Our target was an acyl-CoA thioesterase from Bdellovibrionota.

Target sequence: MDKLKSAQKYEYEIQIKENHLDTFGHVNNAVYLQLCEEARWEIITENGFGIQEIQQLGIGPVILEVNIKFQKELKLREKIKISTQCIAIRGKVLEIQHEIMNEKNEICSIALFTIGIFDTKKRKIISPIPLWYKSIGVEIEEY

Starting nanobody, numbered sequentially along the chain: EVQLVESGGGVVQPGGSLRLSCVASRIDISDYYMAWYRQTPGNQRDWLATINDDGDTRYADSVKGRFTVSRDNAKNTVYLQMNSLRPEDTALYYCRDFSYDYWGQGTLVTVSS

The predicted pose of the binder on its target:
């Protein structure tokens, strides 16, 4: 049973610049993942689970799987929006969706990340602690 | 509601030792990551040590080798053993439940001649 009661949807705005382009003038596929990662770091850091807390706890998020669809091209100098929302909890891992939208609010890419929390001392994925759920805007139905 | 209560602070000479206690109520800390912090006036709280639910520990460089964090889950208590105390260890010491981001009220440690 999925314990997800509700999840906050976050938005992050960034402008596409020359350093995002390959030599043919296109946004490289890997850059899409980097933009999603930047959006996630903004959220978790603001919500109290940034790099300092990760180092102090010895635990942190790790990407286990990514599914990404490319629907429309991102253009130079365009101010894009990246939404972030947990859409499911699967055992110890969260499915976190990003939508990348252009200035016309058209969906340009949809990415689904499967993310677990890794404990560096235990050397394994652990059950999420409440701080992790809080950091990504997730409420769960039961403990 | 959840409470974390620190105790064991006091005045001690340089080179001395103290043991701080953090007793939790209305929450069972057995499955949680617990930590100690300290704060001097006008500064942010500094992280000192973390202990996870399996008893694994991590320490800030400034206290490694001098401070030891431990837990007694039967007493719902976390300890900070502080040895070789220095005047710069003078601070208000806080216990934190990382899992729910809950803090105690602090216990004062003063290290002076």
């Amino acid at each position: 049973m999925d314990k997800l009661k509700s999840a906050q949807k976050y938005e992050y705005e960034i402008q596409i610049k020359e350093n995002h382009l390959d030599t043919f003038g296109h946004v490289n596929n890997a850059v899409y993942l980097q933009l999603c990662e930047e959006a996630r770091w903004e959220i978790i850091t603001e919500n109290g689970f940034g790099i300092q807390e990760i180092q102090q706890l010895g635990i942190g998020p790790v990407i286990l799987e990514v599914n990404i669809k490319f629907q429309k091209e991102l253009k130079l100098r365009e101010k894009i929006k990246i939404s972030t929302q947990c859409i499911a909890i699967r055992g110890k891992v969260l499915e976190i969706q990003h939508e990348i939208m252009n200035e016309k609010n058209e969906i340009c890419s949809i990415a689904l990340f499967t993310i677990g929390i890794f404990d560096t001392k235990k050397r394994k994925i652990i059950s999420p602690i409440p701080l992790w759920y809080k950091s990504i805007g997730v409420e769960i139905e039961e403990y | 509601e959840v409470q974390l209560v620190e105790s064991g602070g006091g005045v001690v000479q340089p080179g001395g030792s103290l043991r701080l206690s953090c007793v939790a109520s209305r929450i069972d800390i057995s499955d949680y990551y617990m930590a100690w912090y300290r704060q001097t006036p006008g500064n942010q709280r500094d992280w000192l040590a973390t202990i996870n639910d399996d008893g694994d520990t991590r320490y800030a460089d400034s206290v490694k080798g001098r401070f030891t964090v431990s837990r007694d889950n039967a007493k719902n208590t976390v300890y900070l053993q502080m040895n070789s105390l220095r005047p710069e260890d003078t601070a208000l010491y806080y216990c934190r439940d990382f899992s729910y981001d809950y803090w105690g009220q602090g216990t004062l440690v003063t290290v002076s001649s």

Every structure here, and every verdict on whether binding rose, fell or held, was computed rather than measured.

## Asp56→Ser

We began in the nanobody's CDR2 with Asp56→Ser, and the modelled interaction got weaker. Serine still lay against the target's Lys121, as aspartate had, but nearby binder Asp54 lost its salt bridge to target Lys122. Perhaps these lysines suited a more acidic loop. The starting sequence remained the working design.

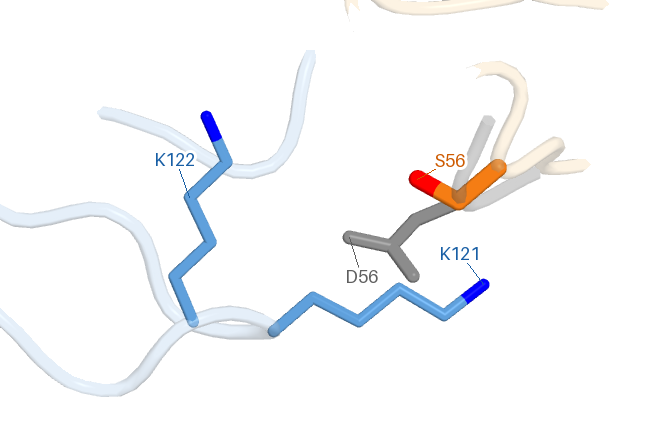
Asp56→Ser beside target Lys121 and Lys122, with the old side chain gray, the new one orange and target residues blue. The close-ups each come from a single predicted structure, whose polar contacts are dashed; the text goes by what most predictions agree on, which may be fewer bonds.

## Ser99→Tyr

Ser99→Tyr, in CDR3, left predicted affinity about the same. Serine had touched target Pro130 and made a backbone-to-backbone hydrogen bond with Leu131. Tyrosine reached both Ile129 and Pro130 but gave up that bond, so the gains and losses may have cancelled. Serine stayed.

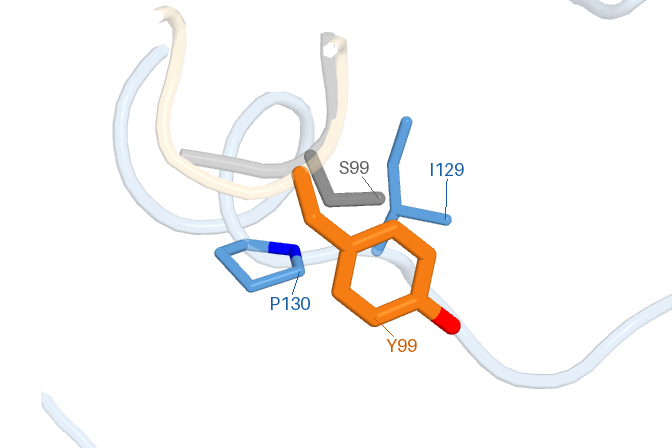
Ser99→Tyr with target Ile129 and Pro130.

## Tyr33→His

In CDR1, Tyr33→His was expected to enhance affinity. Tyrosine had rested on target Leu57 and Ile59 and hydrogen-bonded to Asp119; histidine kept only Leu57 in this model. Binder Asp56 gained a salt bridge to target Lys121, while other CDR2 contacts with the lysines dropped away. The smaller ring may have let the loops settle differently, though the contacts gave no clear explanation. His33 entered the working design.

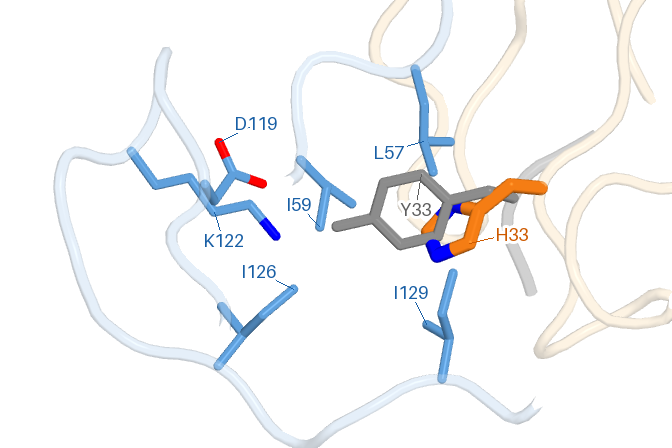
Tyr33→His among target Leu57, Ile59, Asp119 and Lys122.

## Tyr100→Trp

The modelled interaction got stronger with Tyr100→Trp in CDR3. Both residues leaned on target Pro130, and no new partner appeared. Proline rings stack well against aromatic faces, so the broader indole plausibly made more of the same contact. We carried Trp100 forward alongside His33.

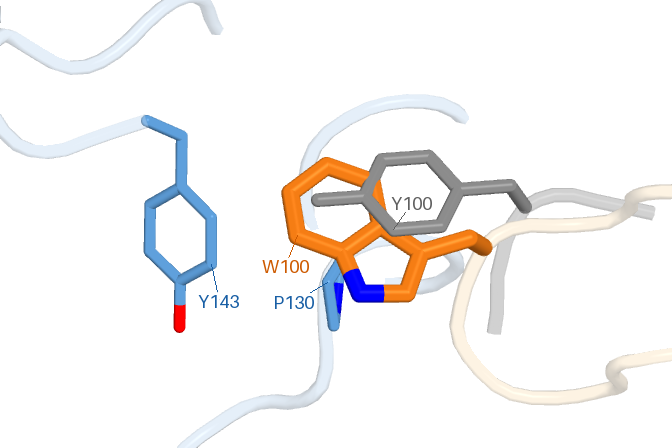
Tyr100→Trp with target Pro130 and Tyr143.

## Asp53→Tyr

Back in CDR2, Asp53→Tyr was expected to reduce affinity. Either side chain only grazed target Lys122, but the variant lost a hydrogen bond that the working design now made from binder Asn52 to the backbone of target Leu57. Removing a negative charge near a lysine, or adding bulk, may have shifted the loop. Asp53 was retained.

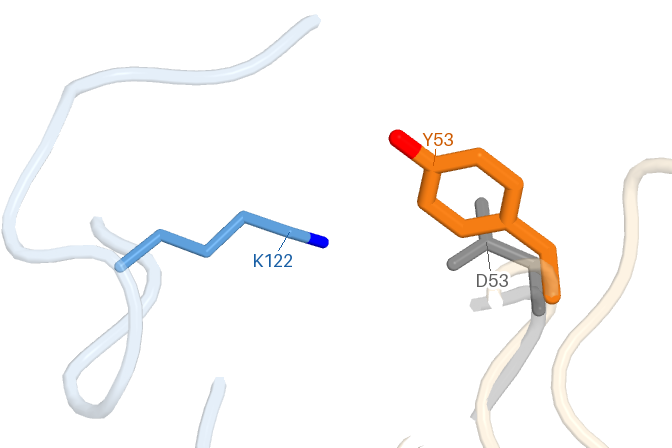
Asp53→Tyr near target Lys122.

## His33→Phe + Asp53→Thr

With His33→Phe + Asp53→Thr, the modelled interaction got much weaker. Phenylalanine touched target Leu57 and Ile59, as histidine did in the current model, while threonine found no lasting partner. The binder's Asn52 hydrogen bond disappeared, as did contact between its Phe98 and target Gln56. We could not divide the blame between the substitutions, and neither was kept.

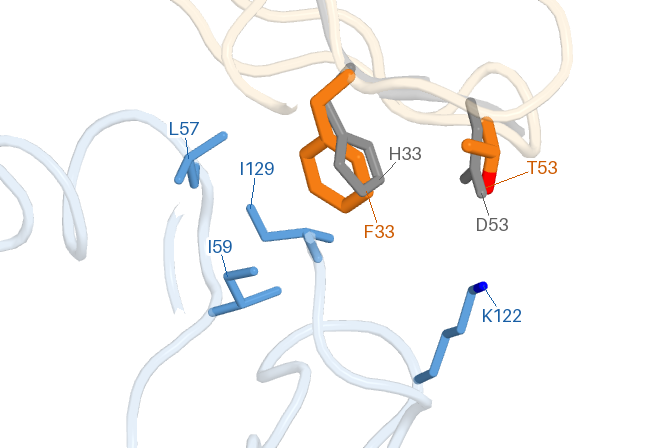
His33→Phe + Asp53→Thr with target Leu57, Ile59 and Lys122.

## Phe98→Leu

Phe98→Leu was expected to reduce affinity sharply. This CDR3 phenylalanine had nestled among target Glu53, Gln56, Leu57 and Leu131. With leucine, the nanobody could not be placed reliably, so there were no new contacts to read. Presumably a smaller, branched side chain could not span that patch as the flat ring did. Phe98 stayed.

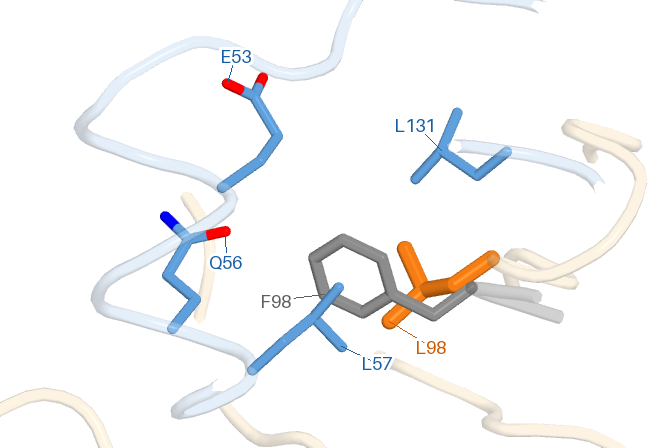
Phe98→Leu amid target Glu53, Gln56, Leu57 and Leu131.

## Asp54→Phe

Predicted affinity fell steeply with Asp54→Phe in CDR2. Aspartate had formed a salt bridge with target Lys122, and the variant yielded no trustworthy binding arrangement. A large, uncharged ring was probably a poor match for this lysine-rich loop of the target. The working design was unchanged.

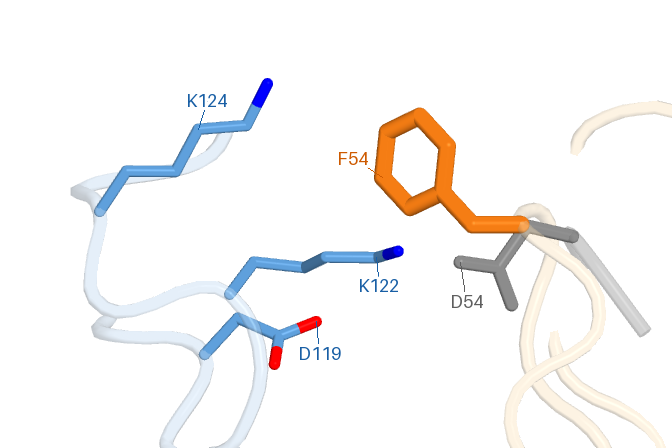
Asp54→Phe near target Asp119, Lys122 and Lys124.

## Arg58→Tyr

For Arg58→Tyr, also in CDR2, the modelled interaction got far weaker. Arginine had lain along target Leu57 and hydrogen-bonded to its backbone; with tyrosine, the position of the nanobody became uncertain. A rigid ring may have been unable to reproduce the reach of a flexible chain with a polar tip. We kept arginine.

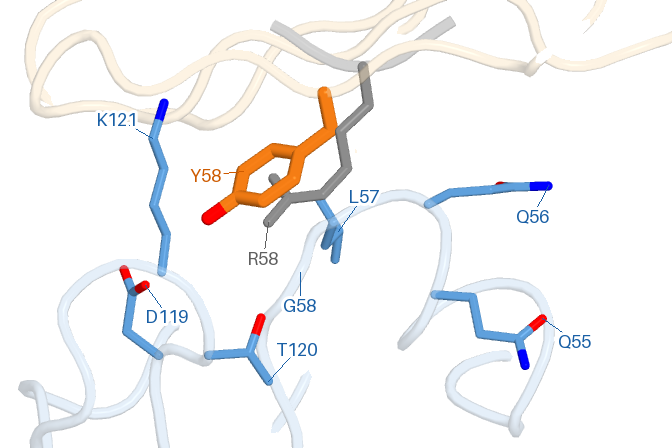
Arg58→Tyr beside target Gln56, Leu57, Gly58 and Lys121.

## Arg58→Ile + Asp101→Tyr

Together, Arg58→Ile + Asp101→Tyr were expected to reduce affinity greatly, and no dependable complex emerged. Isoleucine lacked arginine's means of hydrogen bonding to the target's Leu57 backbone. In CDR3, tyrosine displaced an aspartate that had touched target Leu131 and formed a salt bridge with Lys134. Either loss could have mattered, and both substitutions were dropped.

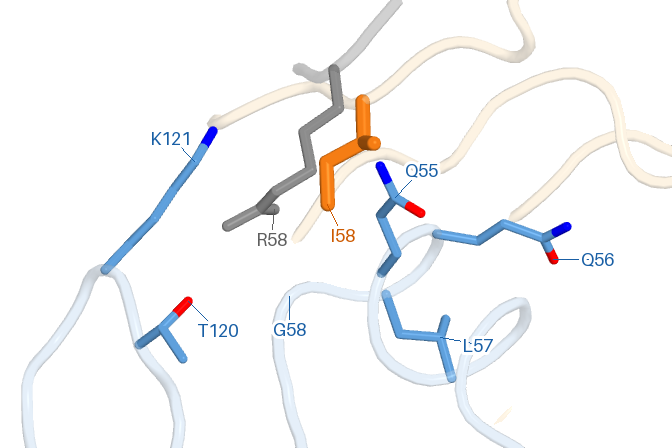
Arg58→Ile, from this pair, beside target Gln56, Leu57, Gly58 and Lys121.

## His33→Tyr + Phe98→Leu

His33→Tyr + Phe98→Leu made the modelled interaction much weaker. Tyrosine regained its hydrogen bond to target Asp119 and touched Ile59 and Ile126, but left Leu57. Leucine retained only Leu57 from the phenylalanine's patch. Hydrogen bonds from binder Tyr37 to target Gln56 and from binder Asn52 to target Leu57 also vanished. This agreed with the earlier single substitutions, which had favored histidine and phenylalanine, and both remained.

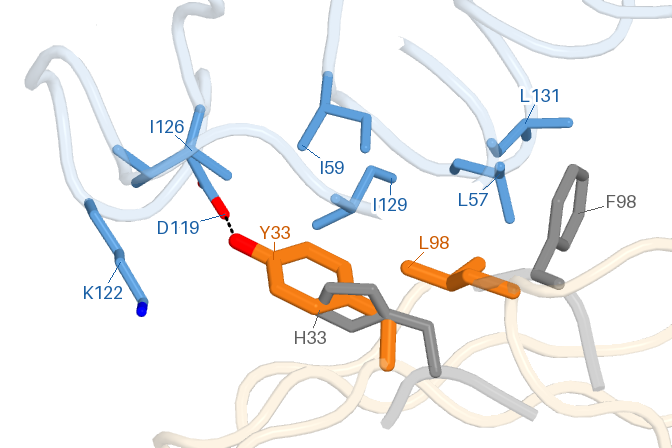
His33→Tyr + Phe98→Leu with target Leu57, Ile59, Asp119, Ile126 and Leu131.

## Asp54→Glu

Asp54→Glu was expected to reduce affinity substantially. Glutamate preserved the salt bridge with target Lys122 and also lay against that residue. However, binder His33 lost target Ile59, and binder Asn52 lost its bond to the target backbone. The extra methylene may have nudged the loop out of place. Taken with the phenylalanine variant, this suggested that size mattered here, whatever the charge. Asp54 stayed.

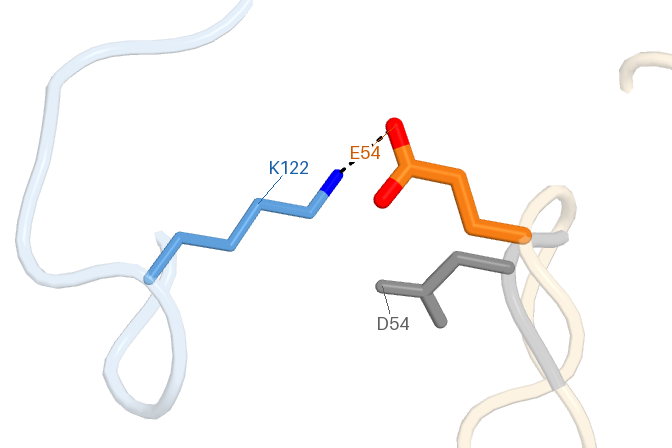
Asp54→Glu beside target Lys122.

## Asp31→Gly + Tyr32→Asp

The CDR1 pair Asp31→Gly + Tyr32→Asp made the modelled interaction stronger. Neither position held a stable contact with the target before or after, and the only addition was binder Arg58 meeting target Gln56. An indirect effect on loop shape was possible, but the contacts neither explained the gain nor singled out one substitution. Both joined the working design.

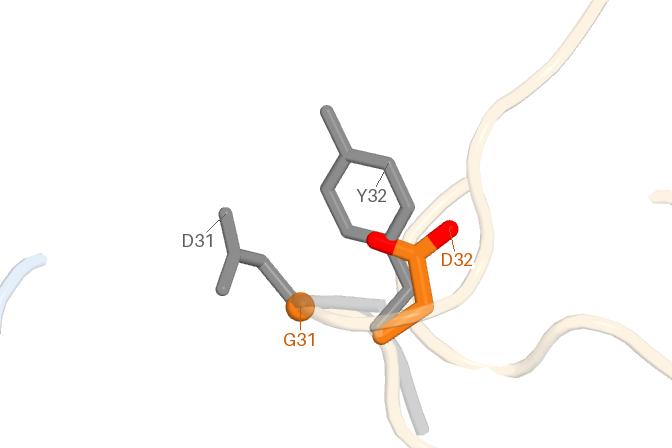
Asp31→Gly + Tyr32→Asp, with no target residue close enough to be drawn.

## Thr57→Gly + Arg96→Lys

Expected affinity dropped a long way with Thr57→Gly + Arg96→Lys. In CDR2, glycine preserved threonine's backbone hydrogen bond to target Lys121. At the base of CDR3, lysine lost arginine's faint contacts with target Gly48, Glu53 and Leu131. Binder Arg58 moved its hydrogen bond from the target's Leu57 backbone to that of Gln55, and the Asn52 bond broke. CDR2 seemed to have rearranged, though either substitution could have been responsible. We kept neither.

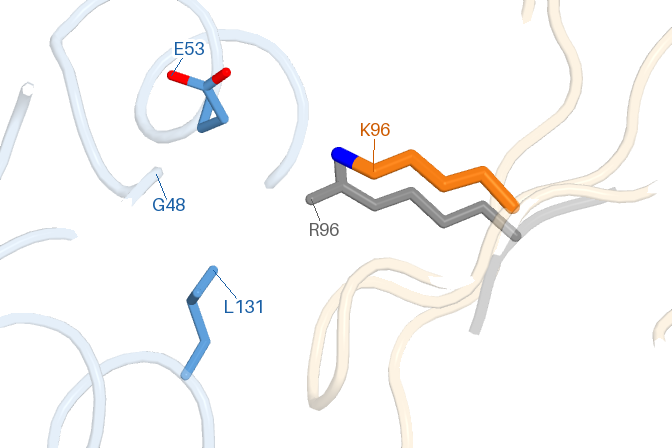
Arg96→Lys, from this pair, with target Gly48, Glu53 and Leu131.

## Asp101→Glu

With Asp101→Glu in CDR3, the modelled interaction got weaker. Glutamate still touched target Leu131 but lacked aspartate's salt bridge to Lys134, and binder Phe98 lost its own contact with Leu131. New contacts from binder His33 and Tyr37 apparently did not compensate. The longer side chain probably misplaced the charge, and aspartate was retained.

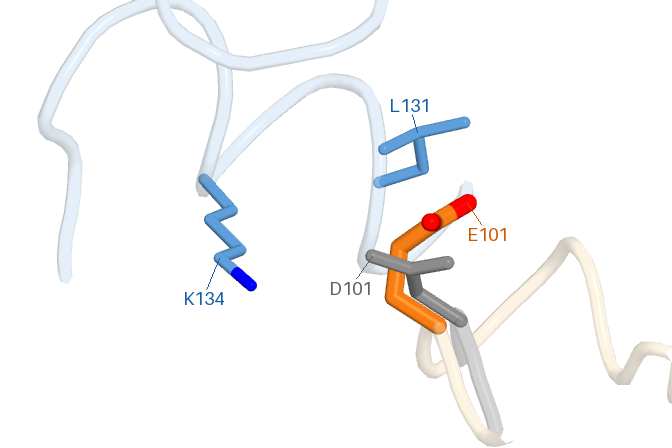
Asp101→Glu with target Leu131 and Lys134.

## What the predictions favored

The best design overall carried Asp31→Gly + Tyr32→Asp + Tyr33→His + Tyr100→Trp. Its interface was modelled with confidence, and its predicted binding was far stronger than that of the starting nanobody.

Final sequence: EVQLVESGGGVVQPGGSLRLSCVASRIDISGDHMAWYRQTPGNQRDWLATINDDGDTRYADSVKGRFTVSRDNAKNTVYLQMNSLRPEDTALYYCRDFSWDYWGQGTLVTVSS

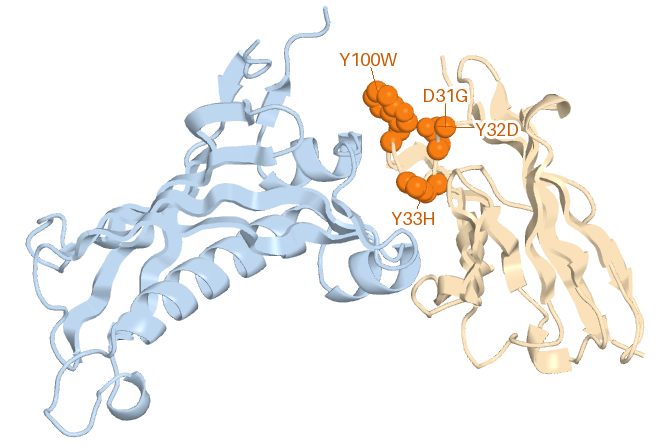
The final complex, with the target pale blue, the binder pale orange and side chains that differ from the start as orange spheres.

So what did this target want? Around its Gln56 and Leu57, the predictions favored close packing backed by hydrogen bonds. The binder supplied a broad aromatic ring at Phe98, a compact one at His33, and a long hydrogen-bond donor at Arg58. Its Thr50 and Asn52 bonded to the target backbone, while framework Tyr37 and Trp47 met Gln56, although these positions were never varied.

Along the target's Pro130 and Leu131, the models preferred a large aromatic face at binder Trp100, next to the backbone hydrogen bond from Ser99. Near the target's lysines they favored short acidic side chains: binder Asp53, Asp54 and Asp56 facing Lys121 and Lys122, and Asp101 paired with Lys134. Away from the contact surface, Gly31 and Asp32 were favored as a pair.

The predictions argued against shrinking the binder's Phe98 to leucine, replacing Arg58 with a ring, stripping charge from the CDR2 aspartates, or lengthening Asp54 or Asp101. Even a substitution that preserved a salt bridge could lower expected affinity, apparently by disturbing the contacts around it.